Side-chain substitutions in a minibinder against small nuclear ribonucleoprotein F

A lone tryptophan, set in a loop beside a lysine, marked the binding site on small nuclear ribonucleoprotein F, an Sm protein of the spliceosome. The site also took in nearby strands and a helix close to the amino terminus, and it was faced by a helical minibinder of 91 residues. All structures and binding outcomes described here were computed, and none was measured.

Target sequence: MSLPLNPKPFLNGLTGKPVMVKLKWGMEYKGYLVSVDGYMNMQLANTEEYIDGALSGHLGEVLIRCNNVLYIRGVEEEEEDGEMRE

Starting binder: SLEAEAAEKILEAYDNMDFNKFIVEDMLASGGSPEDDFQIRGVEEVLDEYERILREVRRQMGDMFAENIDKLLSFIEYIRELLEEARRQRQ

Modelled complex:
């Protein structure tokens, strides 16, 4: 009986937004976060795979198991807020 | 606002440190494998990045969020201790 339907606060705010997910295996996925289930598995849409910073493929829909995730962050335009005030 | 940006970075750090704890615990439970060297490097980089982010937020915000930030910095240090143990298993 394990039904943790309490998504992490940050992930809840990212639903419907573009994200970058880095896996412990080294690849990165950029896509739209469609849903997060109660086990924190993530579904991305329009997903592009990056290896060593270079686009390696377009995967469409991808399911990512949470135990493979090194980090997730929201993706905005390529700006570094504190640095790009110039 | 600066307060809203700081709160978001703290929440981001909290969630992402959880992921890194799971990864290091998995490495320790498996007793060492060739890909651990690669994963250890990745975890180390993420911990360093979030430590820098959290220390900058602390500097900018003074006492606001200080307790949350100090707890997260302590959590990062705990994960670093686990990571060092994983590194020793590889050597």
């Amino acid at each position: 009986m394990s039904l943790p339907l309490n998504p992490k606060p940050f992930l809840n705010g990212l639903t419907g937004k573009p994200v970058m997910v880095k896996l412990k295996w080294g690849m990165e996925y950029k896509g739209y976060l469609v849903s997060v289930d109660g086990y924190m598995n993530m579904q991305l849409a329009n997903t592009e795979e990056y290896i060593d910073g270079a686009l390696s493929g377009h995967l469409g829909e991808v399911l990512i198991r949470c135990n493979n995730v090194l980090y997730i962050r929201g993706v905005e335009e390529e700006e570094e807020d504190g640095e790009m005030r110039e | 606002s600066l307060e809203a940006e700081a709160a978001e970075k703290i929440l981001e750090a909290y969630d992402n440190m959880d992921f890194n704890k799971f990864i290091v615990e998995d490495m320790l439970a498996s007793g060492g494998s060739p890909e651990d060297d690669f994963q250890i490097r990745g975890v180390e980089e993420v911990l360093d990045e979030y430590e820098r982010i959290l220390r900058e937020v602390r500097r900018q915000m003074g006492d606001m969020f200080a307790e949350n930030i100090d707890k997260l910095l302590s959590f990062i240090e705990y994960i670093r201790e686990l990571l060092e143990e994983a590194r020793r298993q590889r050597q």

Each mutant carried one substitution in the binder and was compared with the working design, the best up to that point. Only substitutions that improved the prediction were carried forward.

The F22N mutant's predicted grip on the target was far tighter than that of the starting binder. Neither Phe22 nor Asn22, in the first helix, made steady contact with the target, although the binder's Asp26 gained a hydrogen bond to target Asn67. A small polar residue may have suited this position better than an aromatic ring, but the contacts hardly explained so large a gain. Asn22 was kept.

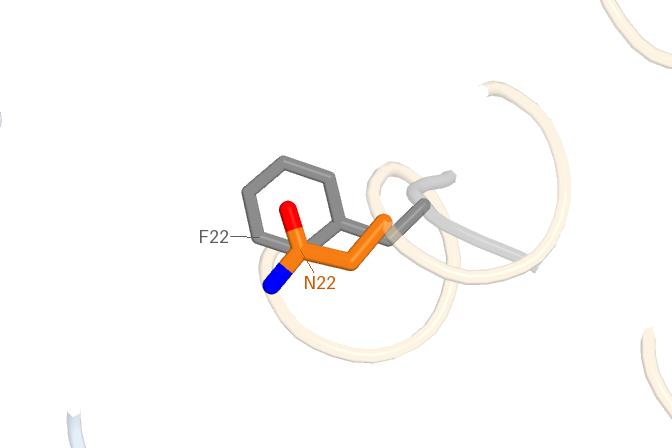
F22N, with the old side chain in gray and the new one in orange; target residues, otherwise blue, were too distant to be drawn. In every panel, a dashed line is a polar contact in that particular model; some don't hold up in repeat predictions, and the text doesn't count them.

For V43Q, predicted binding was sharply down. Val43, in the second helix, had only grazed target Leu70, yet with glutamine the binder could no longer be placed with confidence. A longer, polar side chain may have been hard to accommodate beside the leucine.

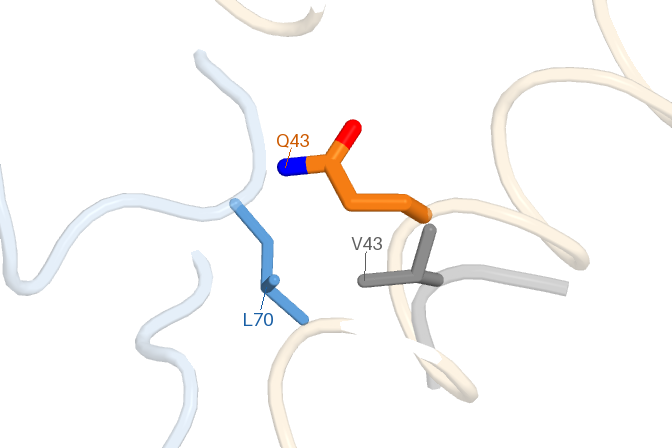
V43Q beside target Leu70.

With E12T, modelled recognition of the target deteriorated greatly. Glu12, in the first helix, had lain against target Phe10 and formed a salt bridge with target Arg73. Threonine is shorter and uncharged and might have served neither partner, but the mutant gave no reliable arrangement in which to check this.

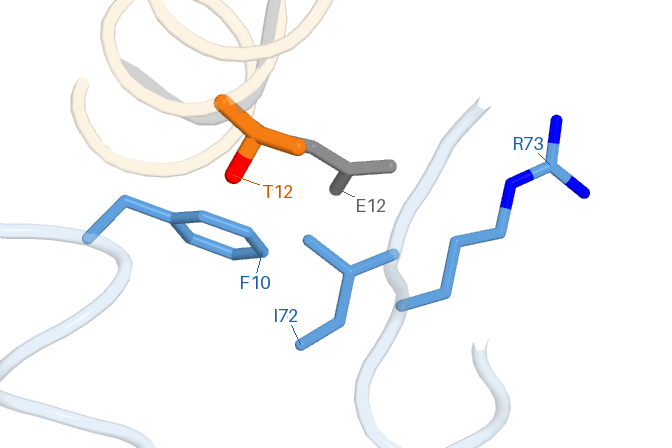
E12T laid onto the working design's pose, with target Phe10, Ile72 and Arg73.

The computed effect of Q39N on binding was strongly unfavorable. Gln39, in the second helix, had rested on target Lys24, and asparagine did so too, while the binder's Phe75 gained contact with target Leu3. The contacts thus left the loss unexplained. Since the two amides differ by one methylene group, reach was a possible cause.

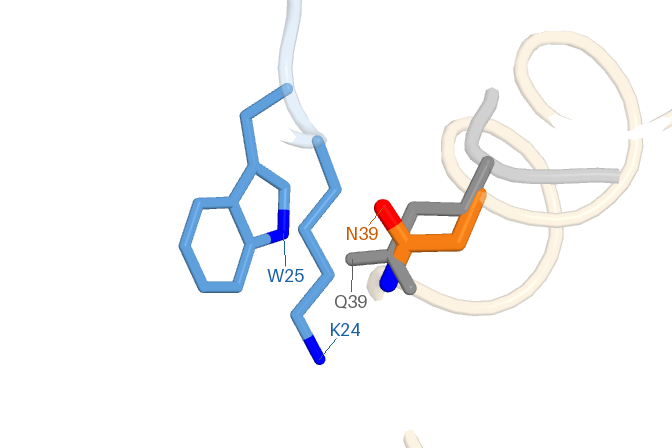
Q39N with target Lys24 and Trp25.

The predicted interaction of the V46Y mutant lost much strength against the working design. Val46, in the second helix, had fitted against target Leu70 and Tyr71, whereas tyrosine yielded no dependable model of the complex. Its ring was probably too large for the space between helix and strand.

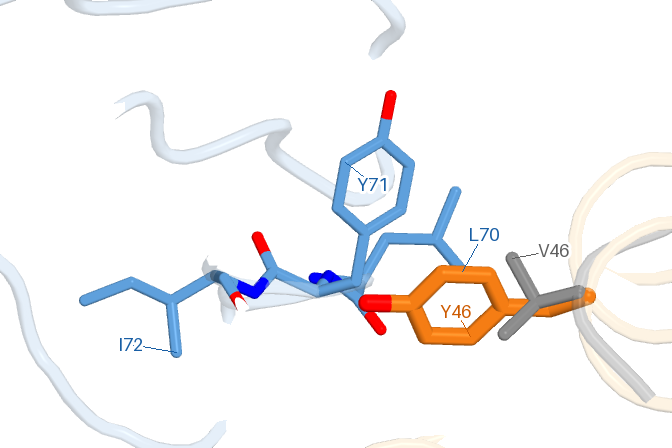
V46Y superimposed on the working design's pose, with target Leu70, Tyr71 and Ile72.

When D15V was introduced, predicted binding improved. Asp15, in the first helix, had held a carboxylate against target Phe10 and Leu11. Valine met target Pro7 and Phe10, plausibly a better match because it could cover these nonpolar rings without stripping water from a charge. The binder's Ala7, Ile10 and Leu11 also closed on target Leu3, while its Phe19 lost touch with target Leu11. Val15 joined Asn22 in the working design.

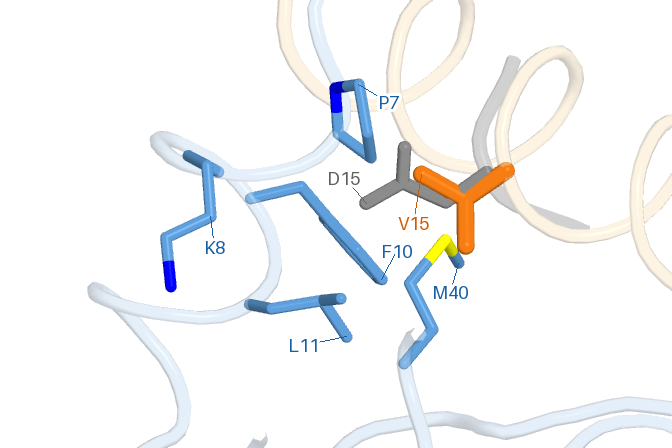
D15V among target Pro7, Lys8, Phe10, Leu11 and Met40.

The E12D mutant's modelled grip was looser than before. Aspartate preserved the charge and the contact with target Phe10, but lost the salt bridge to target Arg73. Elsewhere, binder Leu11 left target Leu3, and binder Phe19 reached target Ile72. As with threonine, the side chain may simply have been too short.

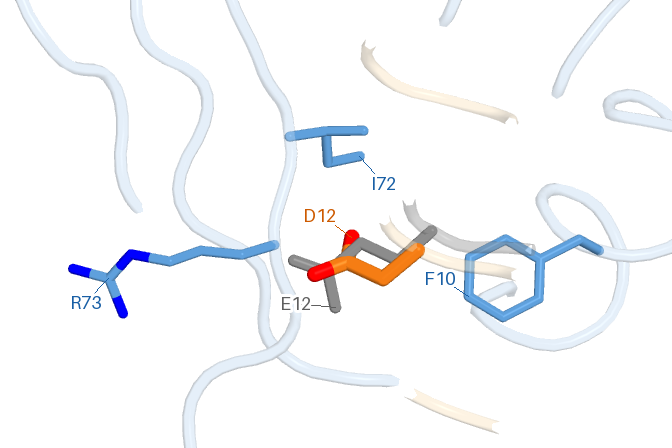
E12D with target Phe10, Ile72 and Arg73.

For E35K, predicted binding was flat. Glu35, in the second helix, had touched target Trp25 in the starting binder but had no lasting partner in the working design, and lysine found none either. The reversed charge presumably faced solvent.

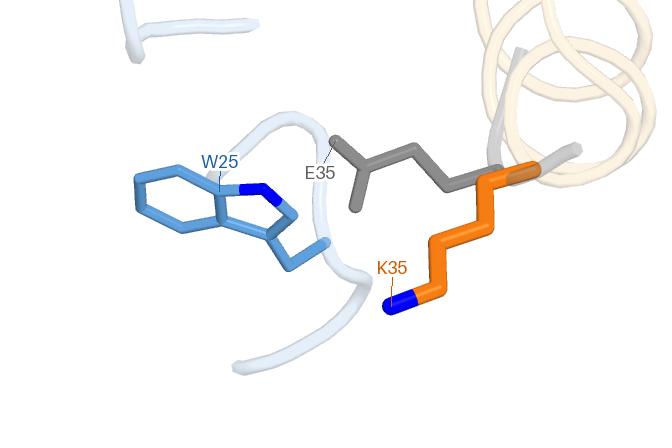
E35K near target Trp25.

With D26Y, recognition was expected to continue essentially unaltered. Asp26, in the first helix, gave up its hydrogen bond to target Asn67, and tyrosine only brushed that residue and target Lys24. The bond seemed dispensable, which also made it a doubtful explanation for the earlier gain from F22N.

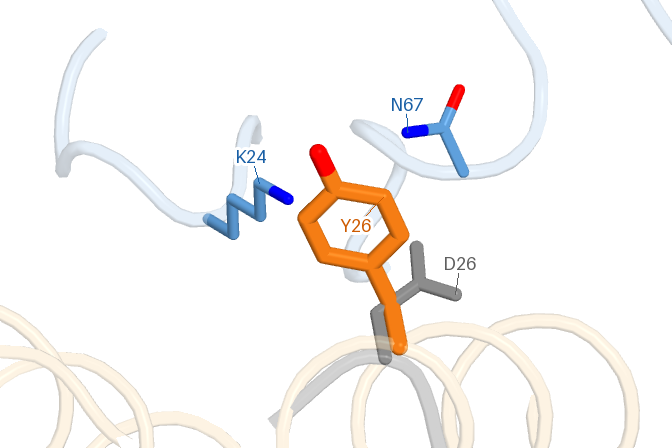
D26Y with target Lys24 and Asn67.

The computed effect of N68D was close to null. Asn68, in the third helix, had lain against target Ser2 and Leu3 and hydrogen-bonded to the backbone of the latter. Aspartate, similar in shape and also able to accept a hydrogen bond, did the same. Binder Leu11 lost its contacts with target Leu3 and Leu5 at no evident cost.

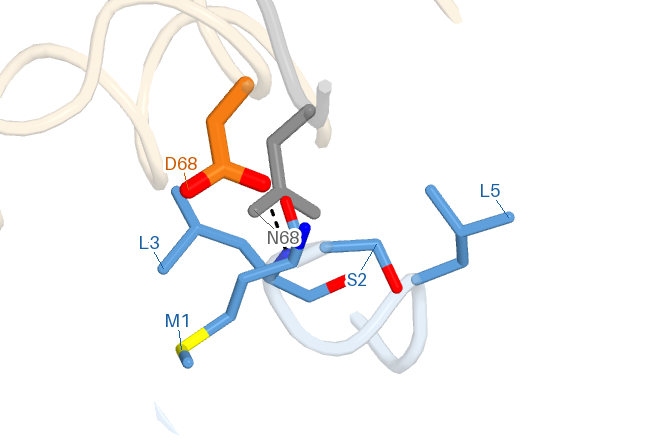
N68D with target Met1, Ser2, Leu3 and Leu5.

The F38I mutant's predicted interaction kept roughly the strength of the working design. Phe38, in the second helix, had covered target Trp25 and Gly26, while isoleucine touched only the tryptophan. An aliphatic group may have been enough for the indole ring, though a new salt bridge between binder Glu45 and target Lys22 could have offset a loss.

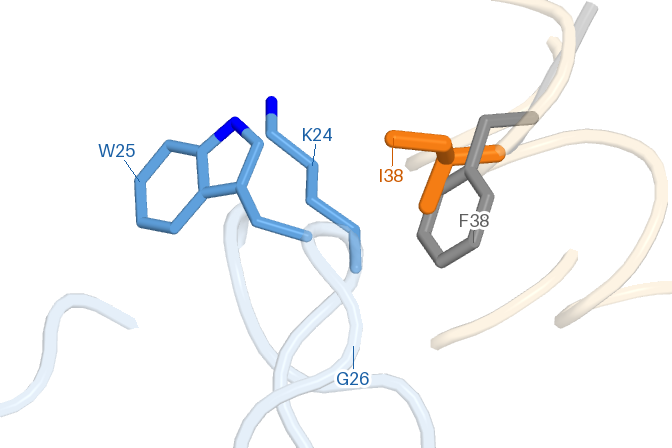
F38I with target Lys24, Trp25 and Gly26.

When D18L was introduced, modelled binding improved. Asp18, in the first helix, had scarcely reached target Met40, whereas leucine settled against both Met40 and Pro7. Binder Glu8 also gained contact with target Phe10. Meanwhile target Arg73 lost its salt bridges to binder Glu12 and Glu49 and its hydrogen bond to binder Tyr50. The added nonpolar packing apparently outweighed these polar links, and Leu18 entered the working design.

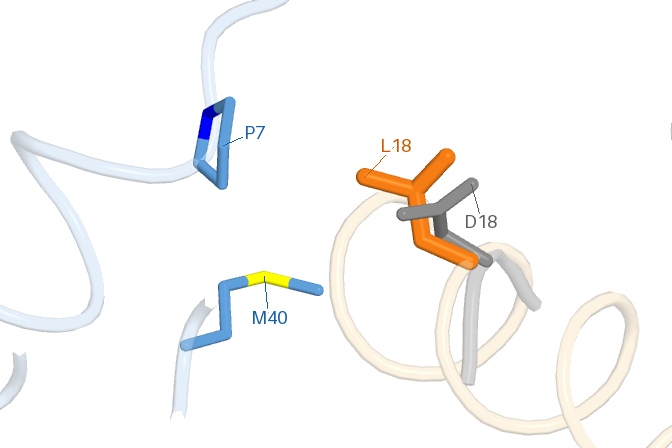
D18L with target Pro7 and Met40.

The N16S mutant's predicted grip was neither appreciably tighter nor looser. Asn16, in the first helix, had leaned on target Tyr71 and hydrogen-bonded to the backbone of target Ile72. Serine kept the first contact and bonded to the backbone of target Leu70 instead, suggesting that either small polar group could satisfy the strand. Among other shifts, binder Glu12 regained its bridge to target Arg73, and binder Leu18 parted from target Met40.

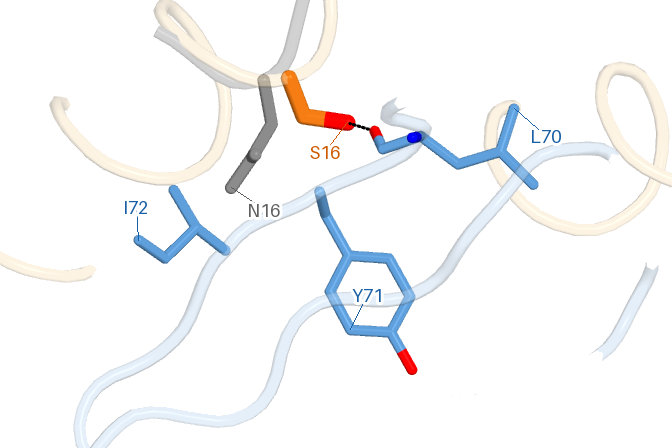
N16S alongside target Leu70, Tyr71 and Ile72.

For Q39E, computed binding was level. Glutamate rested on target Lys24 as glutamine had, without forming a salt bridge to it. Binder Glu12, Glu49 and Tyr50 recovered their links to target Arg73, to no net benefit. Unlike asparagine, glutamate preserved the length of the side chain, in keeping with a need for reach.

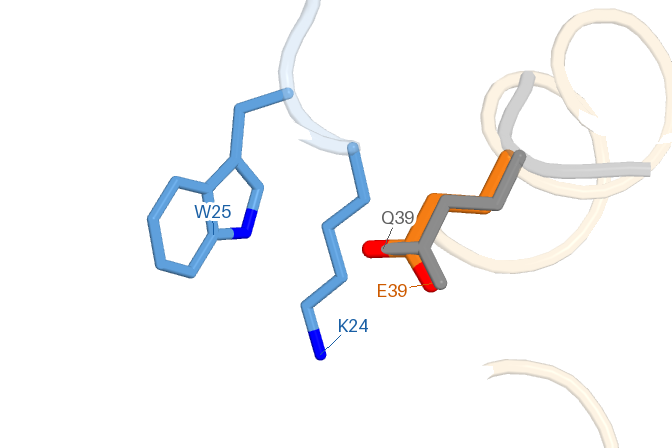
Q39E with target Lys24 and Trp25.

With E12I, predicted recognition continued much as before. Isoleucine took over the contact with target Phe10, which gained binder Leu11 as a neighbor and lost binder Val15, while binder Asn22 met target Asn67. Isoleucine may have covered the ring better than threonine or aspartate could. However, those had been tried when Glu12 still bridged to target Arg73, so this substitution may also have had less to lose.

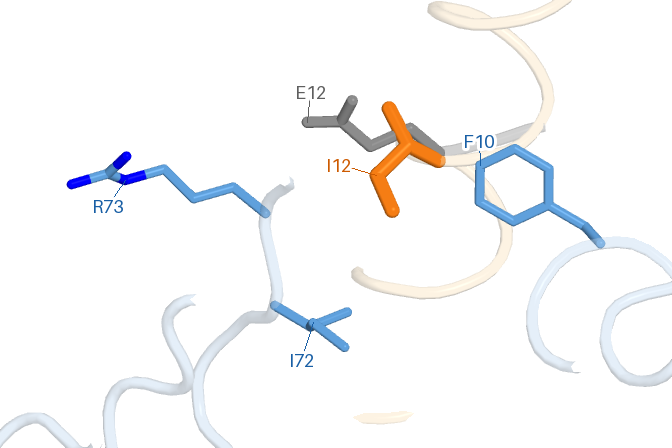
E12I with target Phe10, Ile72 and Arg73.

The modelled effect of Q39M was negligible. Methionine, long but without amide or charge, maintained the contact with target Lys24. Taken together, the substitutions at binder position 39 suggested that length mattered more than polarity, perhaps for lying along the hydrocarbon stem of the lysine.

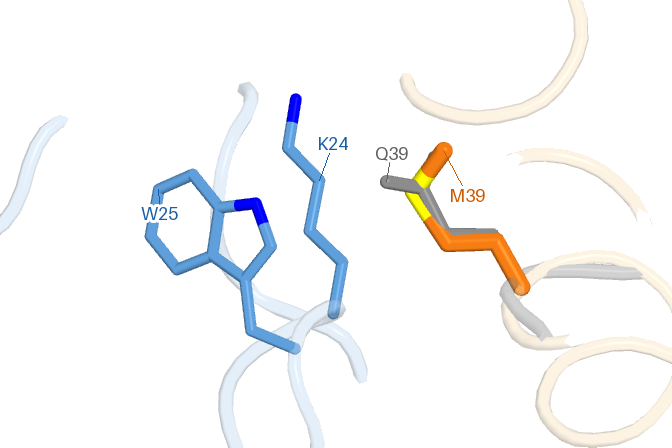
Q39M with target Lys24 and Trp25.

The F65D mutant's interaction retained about the same predicted strength. Phe65, in a binder loop, had touched target Leu3, while aspartate made no persistent contact. Binder Tyr14 came to rest on that leucine and may have compensated.

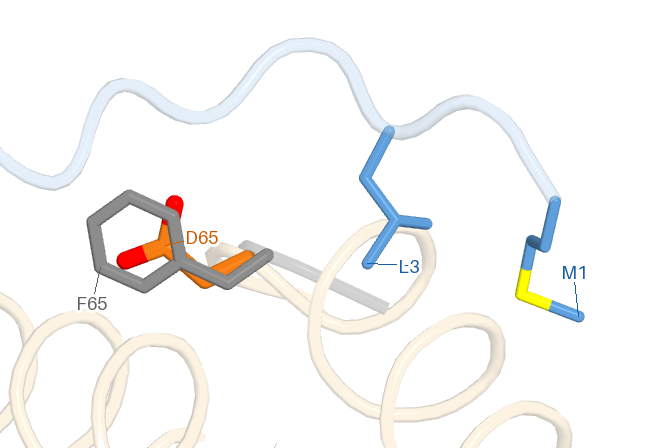
F65D with target Met1 and Leu3.

The best design overall carried F22N, D15V and D18L. Its complex was modelled with confidence, and its predicted binding was far better than that of the starting binder.

Final binder: SLEAEAAEKILEAYVNMLFNKNIVEDMLASGGSPEDDFQIRGVEEVLDEYERILREVRRQMGDMFAENIDKLLSFIEYIRELLEEARRQRQ

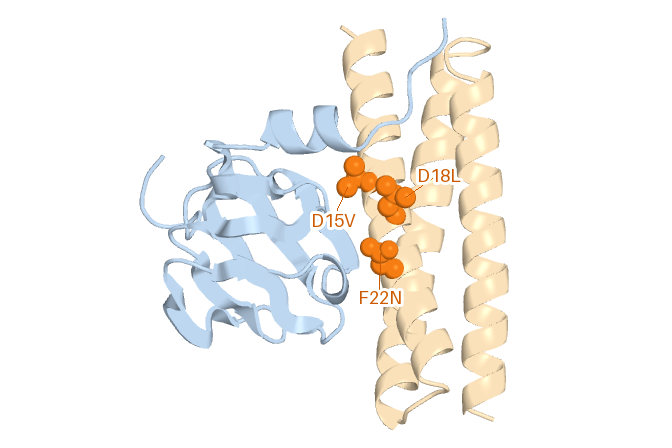
The final complex, with the target in pale blue, the binder in pale orange and the side chains that differ from the start as orange spheres.

The predictions favored a first helix that offered aliphatic side chains at positions 15 and 18 to the target's nonpolar patch of Pro7, Phe10, Leu11 and Met40, and asparagine over phenylalanine at position 22. Binder position 16 accepted either asparagine or serine for bonding to the target's strand backbone. Binder Phe19 lay among target Met40, Met42, Cys66, Val69 and Ile72, binder Asn20 and Ile23 engaged target Leu70, and binder Ala7, Ile10 and Leu11 gathered around target Leu3, although none of these was varied.

In the second helix, the models favored compact valines at positions 43 and 46 beside target Leu70, a long side chain at 39 against target Lys24, and tolerated either hydrophobic residue tried at 38 against target Trp25. They were indifferent to the substitutions tried at binder positions 26, 35, 65 and 68. They argued against carboxylates on the nonpolar patch, larger side chains beside target Leu70, and short polar replacements at binder positions 12 and 39.